The target is a DUF3299 domain-containing protein from Bowmanella, and the starting design is a helical minibinder of 73 residues.

Target sequence: MADDFRTIEWEALLPEQDQKAFDEAPPINHSDDPFAVPQADQQEADSIQQQIDEIKRQRLNAALVSTRIRSEFDKQSLRLAGFVVPLEYHADNSVQSAFLVPYFGACIHMPPPPPNQIIYLQFPPGYKVNDIYQAYWLSGILSTQLTENEVATAAYSMQVQALSPYDQ

Starting design: RRRRRRRLLRLLRGMARFFRFNKRSFRLFLRTLNEDEVEVFEEILGMTEEEFVEYFEENYDYFEENFLFRFER

Predicted complex (target, then binder):
Amino acid sequence: MADDFRTIEWEALLPEQDQKAFDEAPPINHSDDPFAVPQADQQEADSIQQQIDEIKRQRLNAALVSTRIRSEFDKQSLRLAGFVVPLEYHADNSVQSAFLVPYFGACIHMPPPPPNQIIYLQFPPGYKVNDIYQAYWLSGILSTQLTENEVATAAYSMQVQALSPYDQ
Amino acid sequence: RRRRRRRLLRLLRGMARFFRFNKRSFRLFLRTLNEDEVEVFEEILGMTEEEFVEYFEENYDYFEENFLFRFER
Repeated sequence: MADDFRTIEWEALLPEQDQKAFDEAPPINHSDDPFAVPQADQQEADSIQQQIDEIKRQRLNAALVSTRIRSEFDKQSLRLAGFVVPLEYHADNSVQSAFLVPYFGACIHMPPPPPNQIIYLQFPPGYKVNDIYQAYWLSGILSTQLTENEVATAAYSMQVQALSPYDQ
Repeated sequence: RRRRRRRLLRLLRGMARFFRFNKRSFRLFLRTLNEDEVEVFEEILGMTEEEFVEYFEENYDYFEENFLFRFER
């Protein structure tokens, strides 16, 4: 690992409110819970559980598009692993800008991840991403600068200082 | 045709390696899948590399039908 860069995971970038929404997301097949509301009859208990699940679903949906950030990561020297989605290139055909995403295919063929789980990467000349099918370690200075374009919204950005294939 | 198969295998192996150590990434990826696909990927993460290669070759039509279009340019 690079000595100057603190390694983080994508979860670290997730504010507590959004983390809680993902942790509390309801299952696809909601089941009746006879212990959910001890004061209600069965029909009322089912309705109350349905209301609770709807609130959790709304919070999940908000988390899936959240631009909320953790400000303590601004201007921090960090590294993070993910997949690179190139956007622009320098005149020498090295990558100029890209998104770093937590899984392959995000922002290409599948809907984008939450904005606080995408990083807009800015590269100086000379960096090449020859194989988009593998993950990479991206190291650099992270900031809480939001970037929005036709491809996705990223709630964080990074001035890239190192790139290496993920070899774990 | 064989080039496409090799590329898909390489991609899925790389994703499995990555997801074993990047659980947030895995959970976000699973949200793009249906229930059957989720079960397949959870099983893949429990396999050795050798087991996965064998599983992939025995089930290539499934992977081609369900995942190739997600990963083509």

The binder's first helix lays Leu11 against target Phe104 and Tyr133, and Phe18 against a patch around target Phe83. Its second helix covers target Pro102, Tyr103 and Met110, while its C-terminal end reaches target Phe104, His109 and Met110. All structures and binding effects here come from computation, not experiment.

Each step changes the working design, meaning the best binder so far. Only improvements are carried forward.

## Step 1: Arg73Asn

Problem: Relative to the starting design, is the Arg73Asn variant predicted to bind more tightly or more loosely?

Solution: Neither; predicted affinity is about the same. The binder's terminal arginine only grazes target His109 and Tyr133, and asparagine still grazes that histidine, so little seems at stake. Arg73 stays.

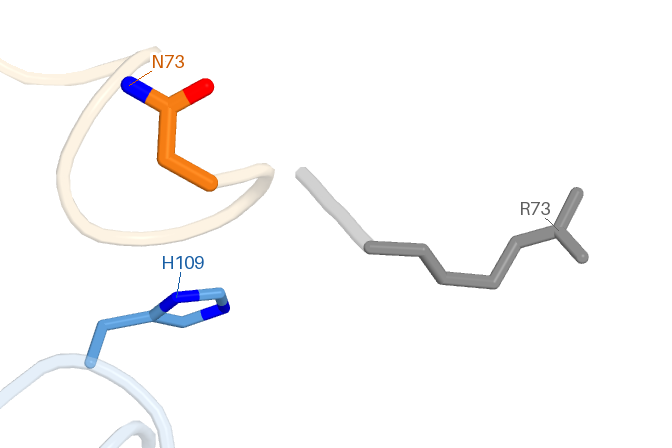
Arg73Asn beside target His109, with the old binder laid onto the new pose, the old side chain gray, the new one orange and the target blue. These views use one predicted model apiece and draw its polar contacts as dashes; the text counts only contacts that most of the models share.

## Step 2: Leu11Ile

Problem: Does Leu11Ile disrupt the modelled association with the target?

Solution: No, association is predicted to improve, and Ile11 joins the working design. Both side chains pack from helix 1 against target Phe104 and Tyr133. Isoleucine branches nearer the backbone and may fit these rings better, though the contacts do not show why. Elsewhere, binder Arg70 now meets target Met110, and binder Arg73 meets target Ile132.

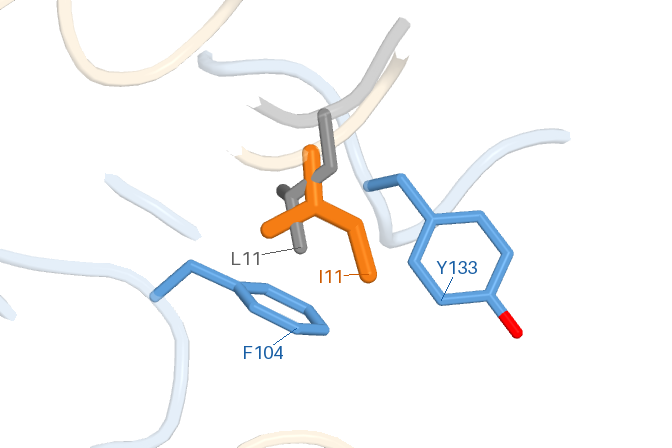
Leu11Ile beside target Phe104 and Tyr133.

## Step 3: Ser25Val

Problem: Would the binder be expected to bind better or worse after Ser25Val?

Solution: Far worse. In helix 2, serine rests on target Pro102 and hydrogen-bonds to its backbone. Valine keeps the packing and reaches target Trp10, but has no hydroxyl for the bond. Binder Leu28 also leaves target Pro102, suggesting that added bulk compounds the loss.

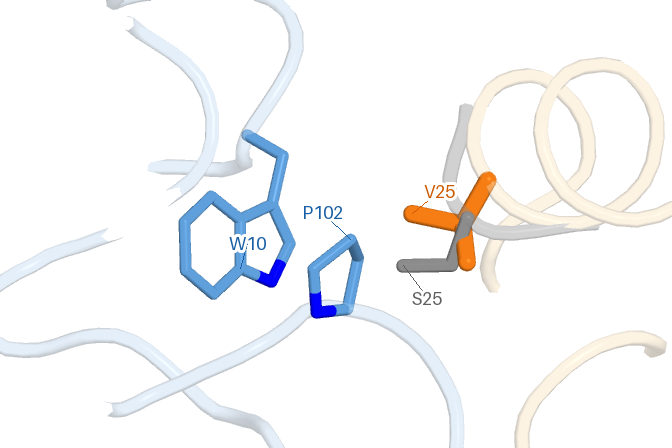
Ser25Val beside target Trp10 and Pro102.

## Step 4: Arg70Leu

Problem: Would the Arg70Leu variant be preferred over the working design for engaging the target?

Solution: No, the working design is predicted to bind better. This helix 4 position trades target Met110 for target Phe104. Binder Phe69 picks up the methionine, but binder Phe71 loses its hold on both residues, which may explain the cost.

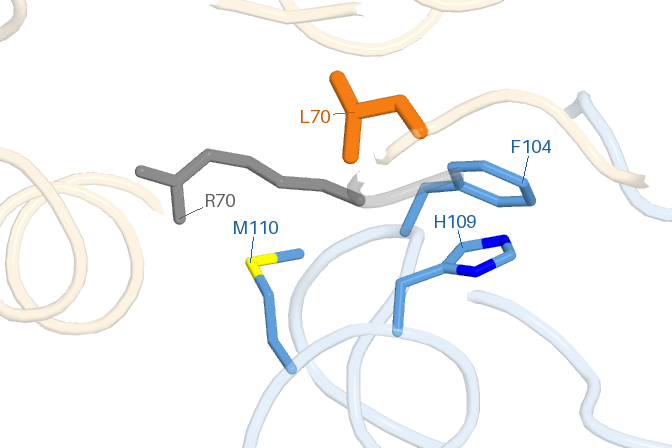
Arg70Leu with target Phe104, His109 and Met110.

## Step 5: Positions 22, 24, 72 and 73

Problem: Are Asn22Ala, Arg24Phe, Glu72Val and Arg73Phe together favourable or unfavourable for predicted binding?

Solution: Strongly unfavourable. Beforehand, binder Asn22 hydrogen-bonds to target Tyr166, binder Arg24 lies against target Trp10, Glu11 and Phe22, and the binder's last two residues meet target His109 and Ile132. With all four made nonpolar, the binder cannot be placed reliably, and no single change can be blamed.

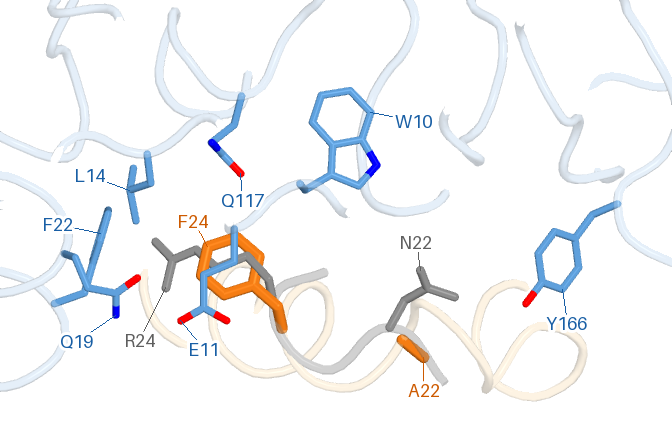
Arg24Phe and Asn22Ala with target residues including Trp10, Glu11, Phe22 and Tyr166.

## Step 6: Phe71Tyr

Problem: Is the Phe71Tyr variant a tighter or a looser binder than the working design?

Solution: Looser, by prediction. The helix 4 phenylalanine sits against target Phe104, Gly105 and Met110, and tyrosine exchanges the glycine for target His109. Binder Arg70, Glu72 and Arg73 all lose contacts, so accommodating the hydroxyl probably unsettles this end of the chain.

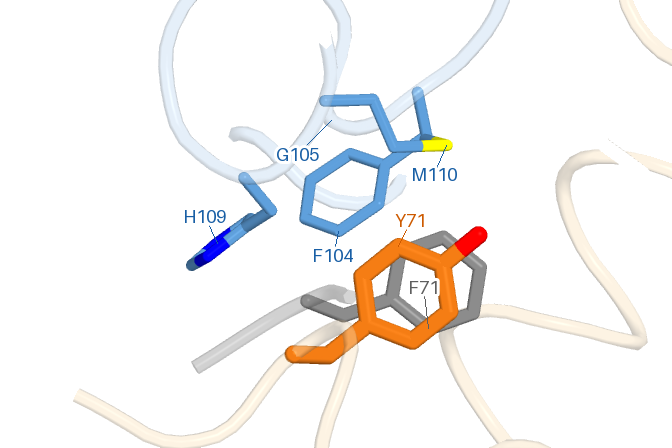
Phe71Tyr with target Phe104, Gly105, His109 and Met110.

## Step 7: Arg27Leu

Problem: Does Arg27Leu disrupt the binder's predicted association?

Solution: Yes, severely. Arginine reaches from helix 2 to form a salt bridge with target Glu11. Leucine cannot pair with an acid, and the variant has no dependable pose, suggesting that positive charge matters here.

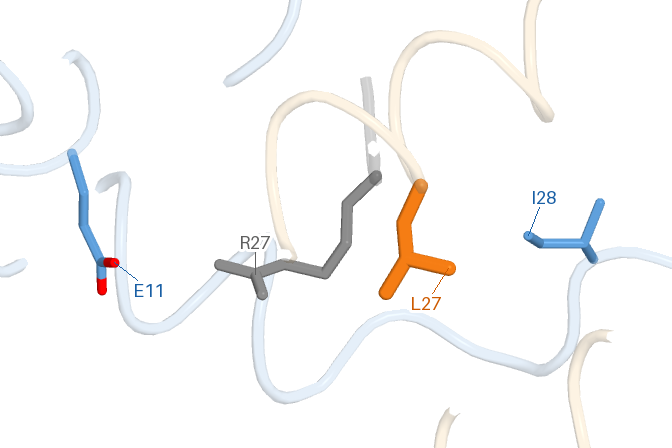
Arg27Leu with target Glu11 and Ile28.

## Step 8: Arg10Ala

Problem: Would the binder bind better or worse after Arg10Ala?

Solution: Worse, the prediction says. This helix 1 arginine pairs with target Asp131 and lies along target Tyr133. Alanine, short and uncharged, keeps neither contact, which likely explains the decline. Binder Arg73 also leaves target Ile132.

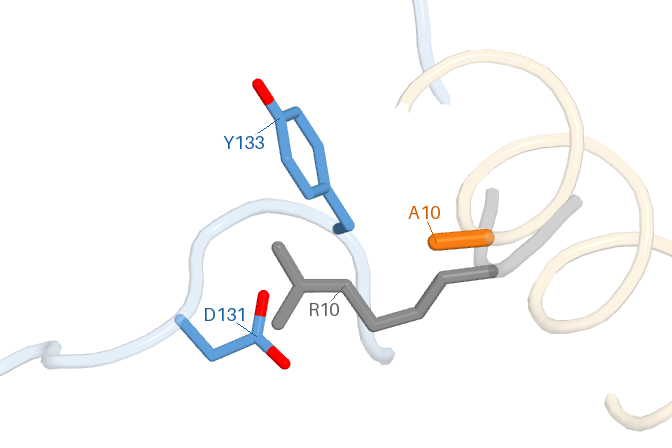
Arg10Ala with target Asp131 and Tyr133.

## Step 9: Arg70Met

Problem: Would the Arg70Met variant be preferred over the working design?

Solution: No, the working design is expected to bind far better. Arginine rests on target Met110, and methionine might seem able to do likewise, yet no trustworthy pose emerges. Together with step 4, this hints that a nonpolar chain is insufficient, although the contacts do not reveal why.

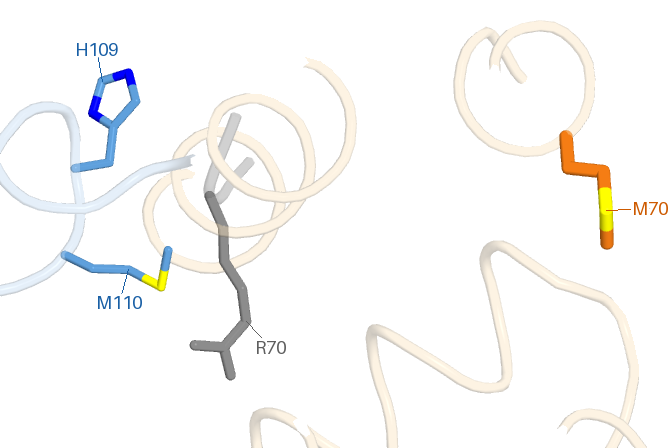
Arg70Met near target His109 and Met110, with the variant laid onto the earlier design's pose.

## Step 10: Positions 14, 24, 32 and 45

Problem: Is combining Gly14Ser, Arg24Met, Thr32Leu and Leu45Ala favourable or unfavourable for predicted binding?

Solution: Favourable, and all four enter the working design. In helix 1, Ser14 adds a hydrogen bond to the backbone of target Tyr133, where glycine had no lasting contact. In helix 2, Met24 keeps target Glu11 and Phe22 while trading target Trp10 for Leu14. Binder Leu32 extends threonine's packing on target Tyr103 and Met110 to Pro111, plausibly suiting this nonpolar patch. Position 45, in helix 3, has no steady contact before or after.

Binder Arg27 also gains a salt bridge with target Asp23, and binder Leu28 reaches target Phe22. No one change can claim the credit.

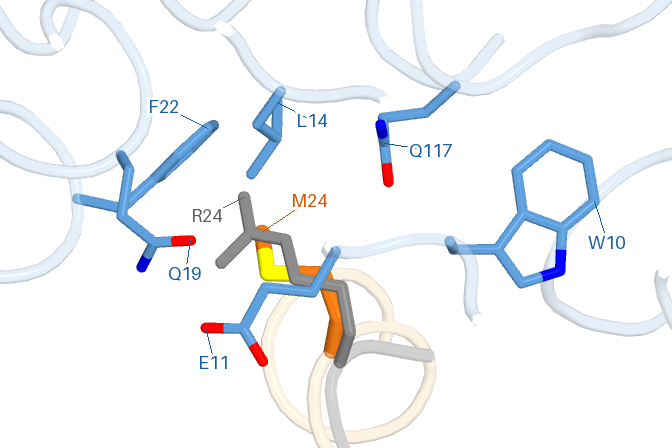
Arg24Met with target residues including Trp10, Glu11, Leu14 and Phe22.

## Step 11: Phe21His

Problem: Relative to the working design, does Phe21His give a tighter or a looser binder?

Solution: Neither; computed affinity roughly matches. Either ring, at the end of helix 1, only brushes target Glu9 and Tyr166, which probably explains the tolerance. The binder keeps Phe21.

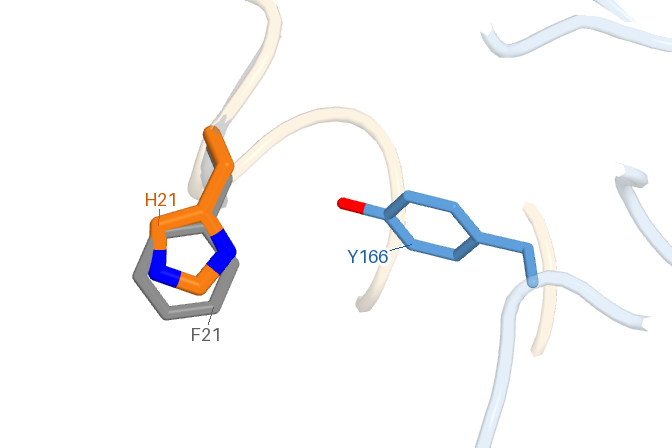
Phe21His beside target Tyr166.

## Step 12: Positions 15, 69, 71 and 72

Problem: Do Met15Leu, Phe69Tyr, Phe71Arg and Glu72Asp together disrupt the modelled association?

Solution: Yes, severely. In helix 1, Met15 spans target Phe83 and Phe104, whereas leucine reaches only the former. Binder Arg71 loses phenylalanine's packing on target Phe104 and Met110. Binder Asp72 gives up the backbone hydrogen bond to target His109, and binder Tyr69 loses a faint touch there.

Binder Ile11 also leaves target Phe104, and binder Ser14 loses its hydrogen bond. Uncovering target Phe104 is a plausible shared cause.

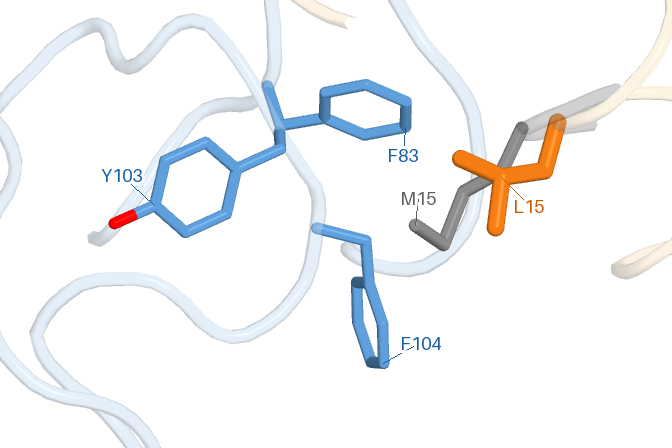
Met15Leu with target Phe83, Tyr103 and Phe104.

## Step 13: Positions 15, 19, 28 and 29

Problem: Would predicted binding be better or worse after Met15Ala, Phe19Tyr, Leu28Met and Phe29Val?

Solution: Far worse. Binder Ala15 loses target Phe83 and Phe104, binder Val29 loses target Met110, and binder Met28 trades target Phe22 for Pro102. Binder Tyr19 stays on target Tyr103 and adds a hydrogen bond to the backbone of target Phe104, but binder Ser14, Met24 and Arg70 shed contacts. The lost packing probably outweighs the new bond.

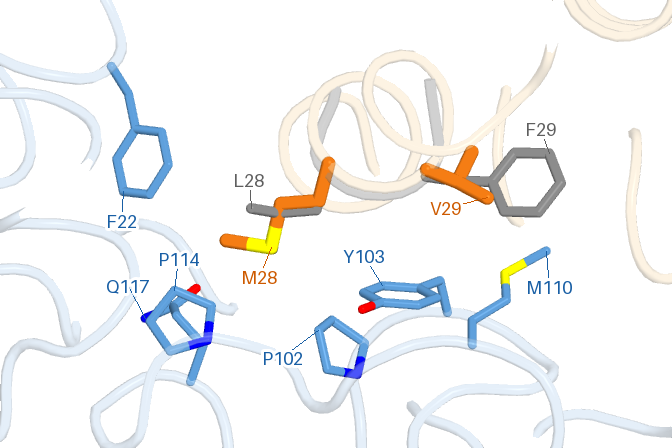
Leu28Met and Phe29Val with target residues including Phe22, Pro102, Tyr103 and Met110.

## Step 14: Positions 24, 32, 70 and 71

Problem: Would a variant with Met24Arg, Leu32Val, Arg70Met and Phe71Tyr be preferred over the working design?

Solution: No, the working design is predicted to bind far better. Binder Arg24 bonds to target Gln19 and Asp23 while binder Arg27 loses that aspartate, suggesting competition between the arginines. Binder Val32 keeps leucine's partners. Binder Met70 keeps target Met110 and gains a backbone hydrogen bond to target His109, but binder Glu72 loses its own, and binder Tyr71 leaves target Met110. Arg70Met and Phe71Tyr each hurt alone earlier, so they may contribute here.

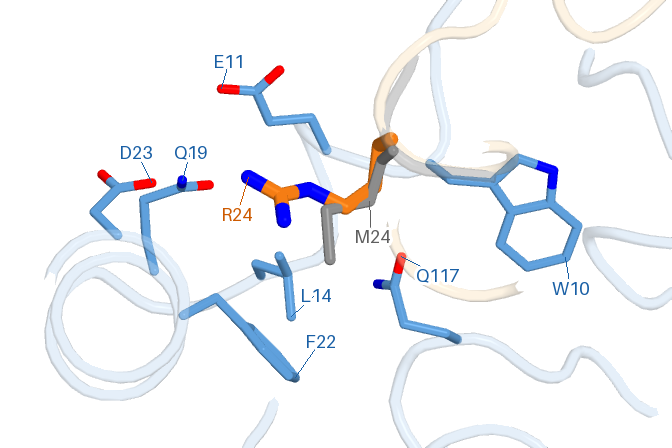
Met24Arg with target residues including Trp10, Glu11, Gln19 and Asp23.

## Step 15: Positions 21, 32, 70 and 73

Problem: Are Phe21Asn, Leu32His, Arg70Asn and Arg73Glu jointly favourable or unfavourable for computed binding?

Solution: Strongly unfavourable. The new residues form hydrogen bonds with target Tyr166, Tyr103, His109 and Tyr133, respectively, the last two involving backbone. However, binder positions 70 and 73 leave target Met110 and Ile132, binder Met15 leaves target Phe83, and binder Glu72 loses its bond. Polar groups must shed water to enter an interface, and the new bonds may not repay both that cost and the lost packing.

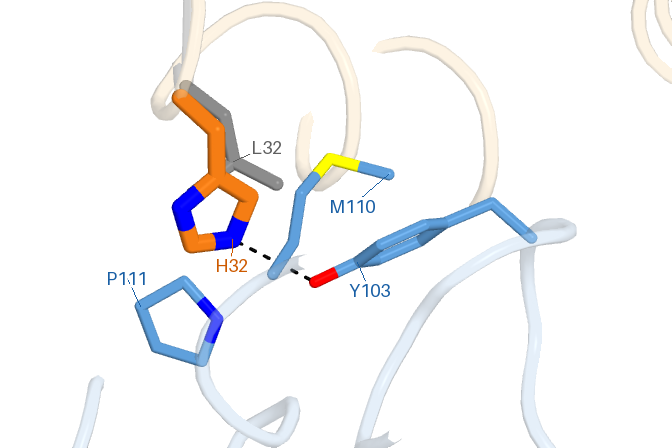
Leu32His with target Tyr103, Met110 and Pro111.

## What the target wants

The best design comes from step 10. It carries Leu11Ile, Gly14Ser, Arg24Met, Thr32Leu and Leu45Ala, and is predicted to bind far better than the start, with a confidently modelled interface.

Final design: RRRRRRRLLRILRSMARFFRFNKMSFRLFLRLLNEDEVEVFEEIAGMTEEEFVEYFEENYDYFEENFLFRFER

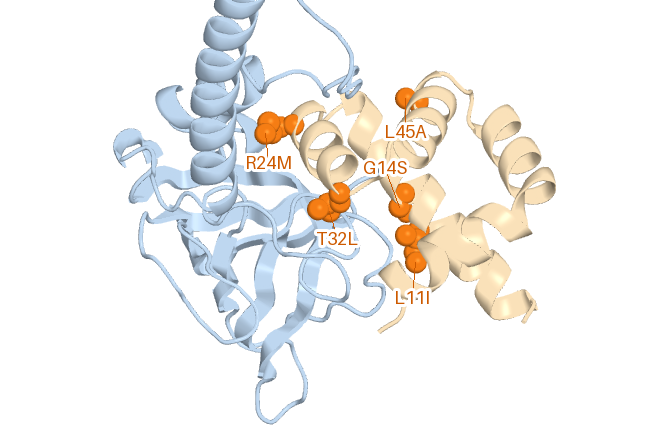
The final complex, with the target pale blue, the binder pale orange and side chains that differ from the start as orange spheres.

The predictions favour nonpolar cover for target Phe83, Tyr103, Phe104 and Met110, supplied by binder Ile11, Met15, Phe18, Phe19, Leu28, Phe29, Leu32 and Phe71. Only Ile11 is shown to be an improvement on its own. Binder Ser14, Met24 and Leu32 are supported as part of a group, and Phe18 is never varied.

Around that core, they favour small hydroxyl side chains at binder positions 14 and 25 to bond with the target's backbone, arginines at 10 and 27 to pair with its acids, and arginine at 70. Binder positions 21 and 73 each tolerate the single change tried.

They disfavour removing those arginines, putting valine at binder position 25 or adding a hydroxyl to binder Phe71. Combinations that give up core packing also fare poorly in prediction, even when they add hydrogen bonds.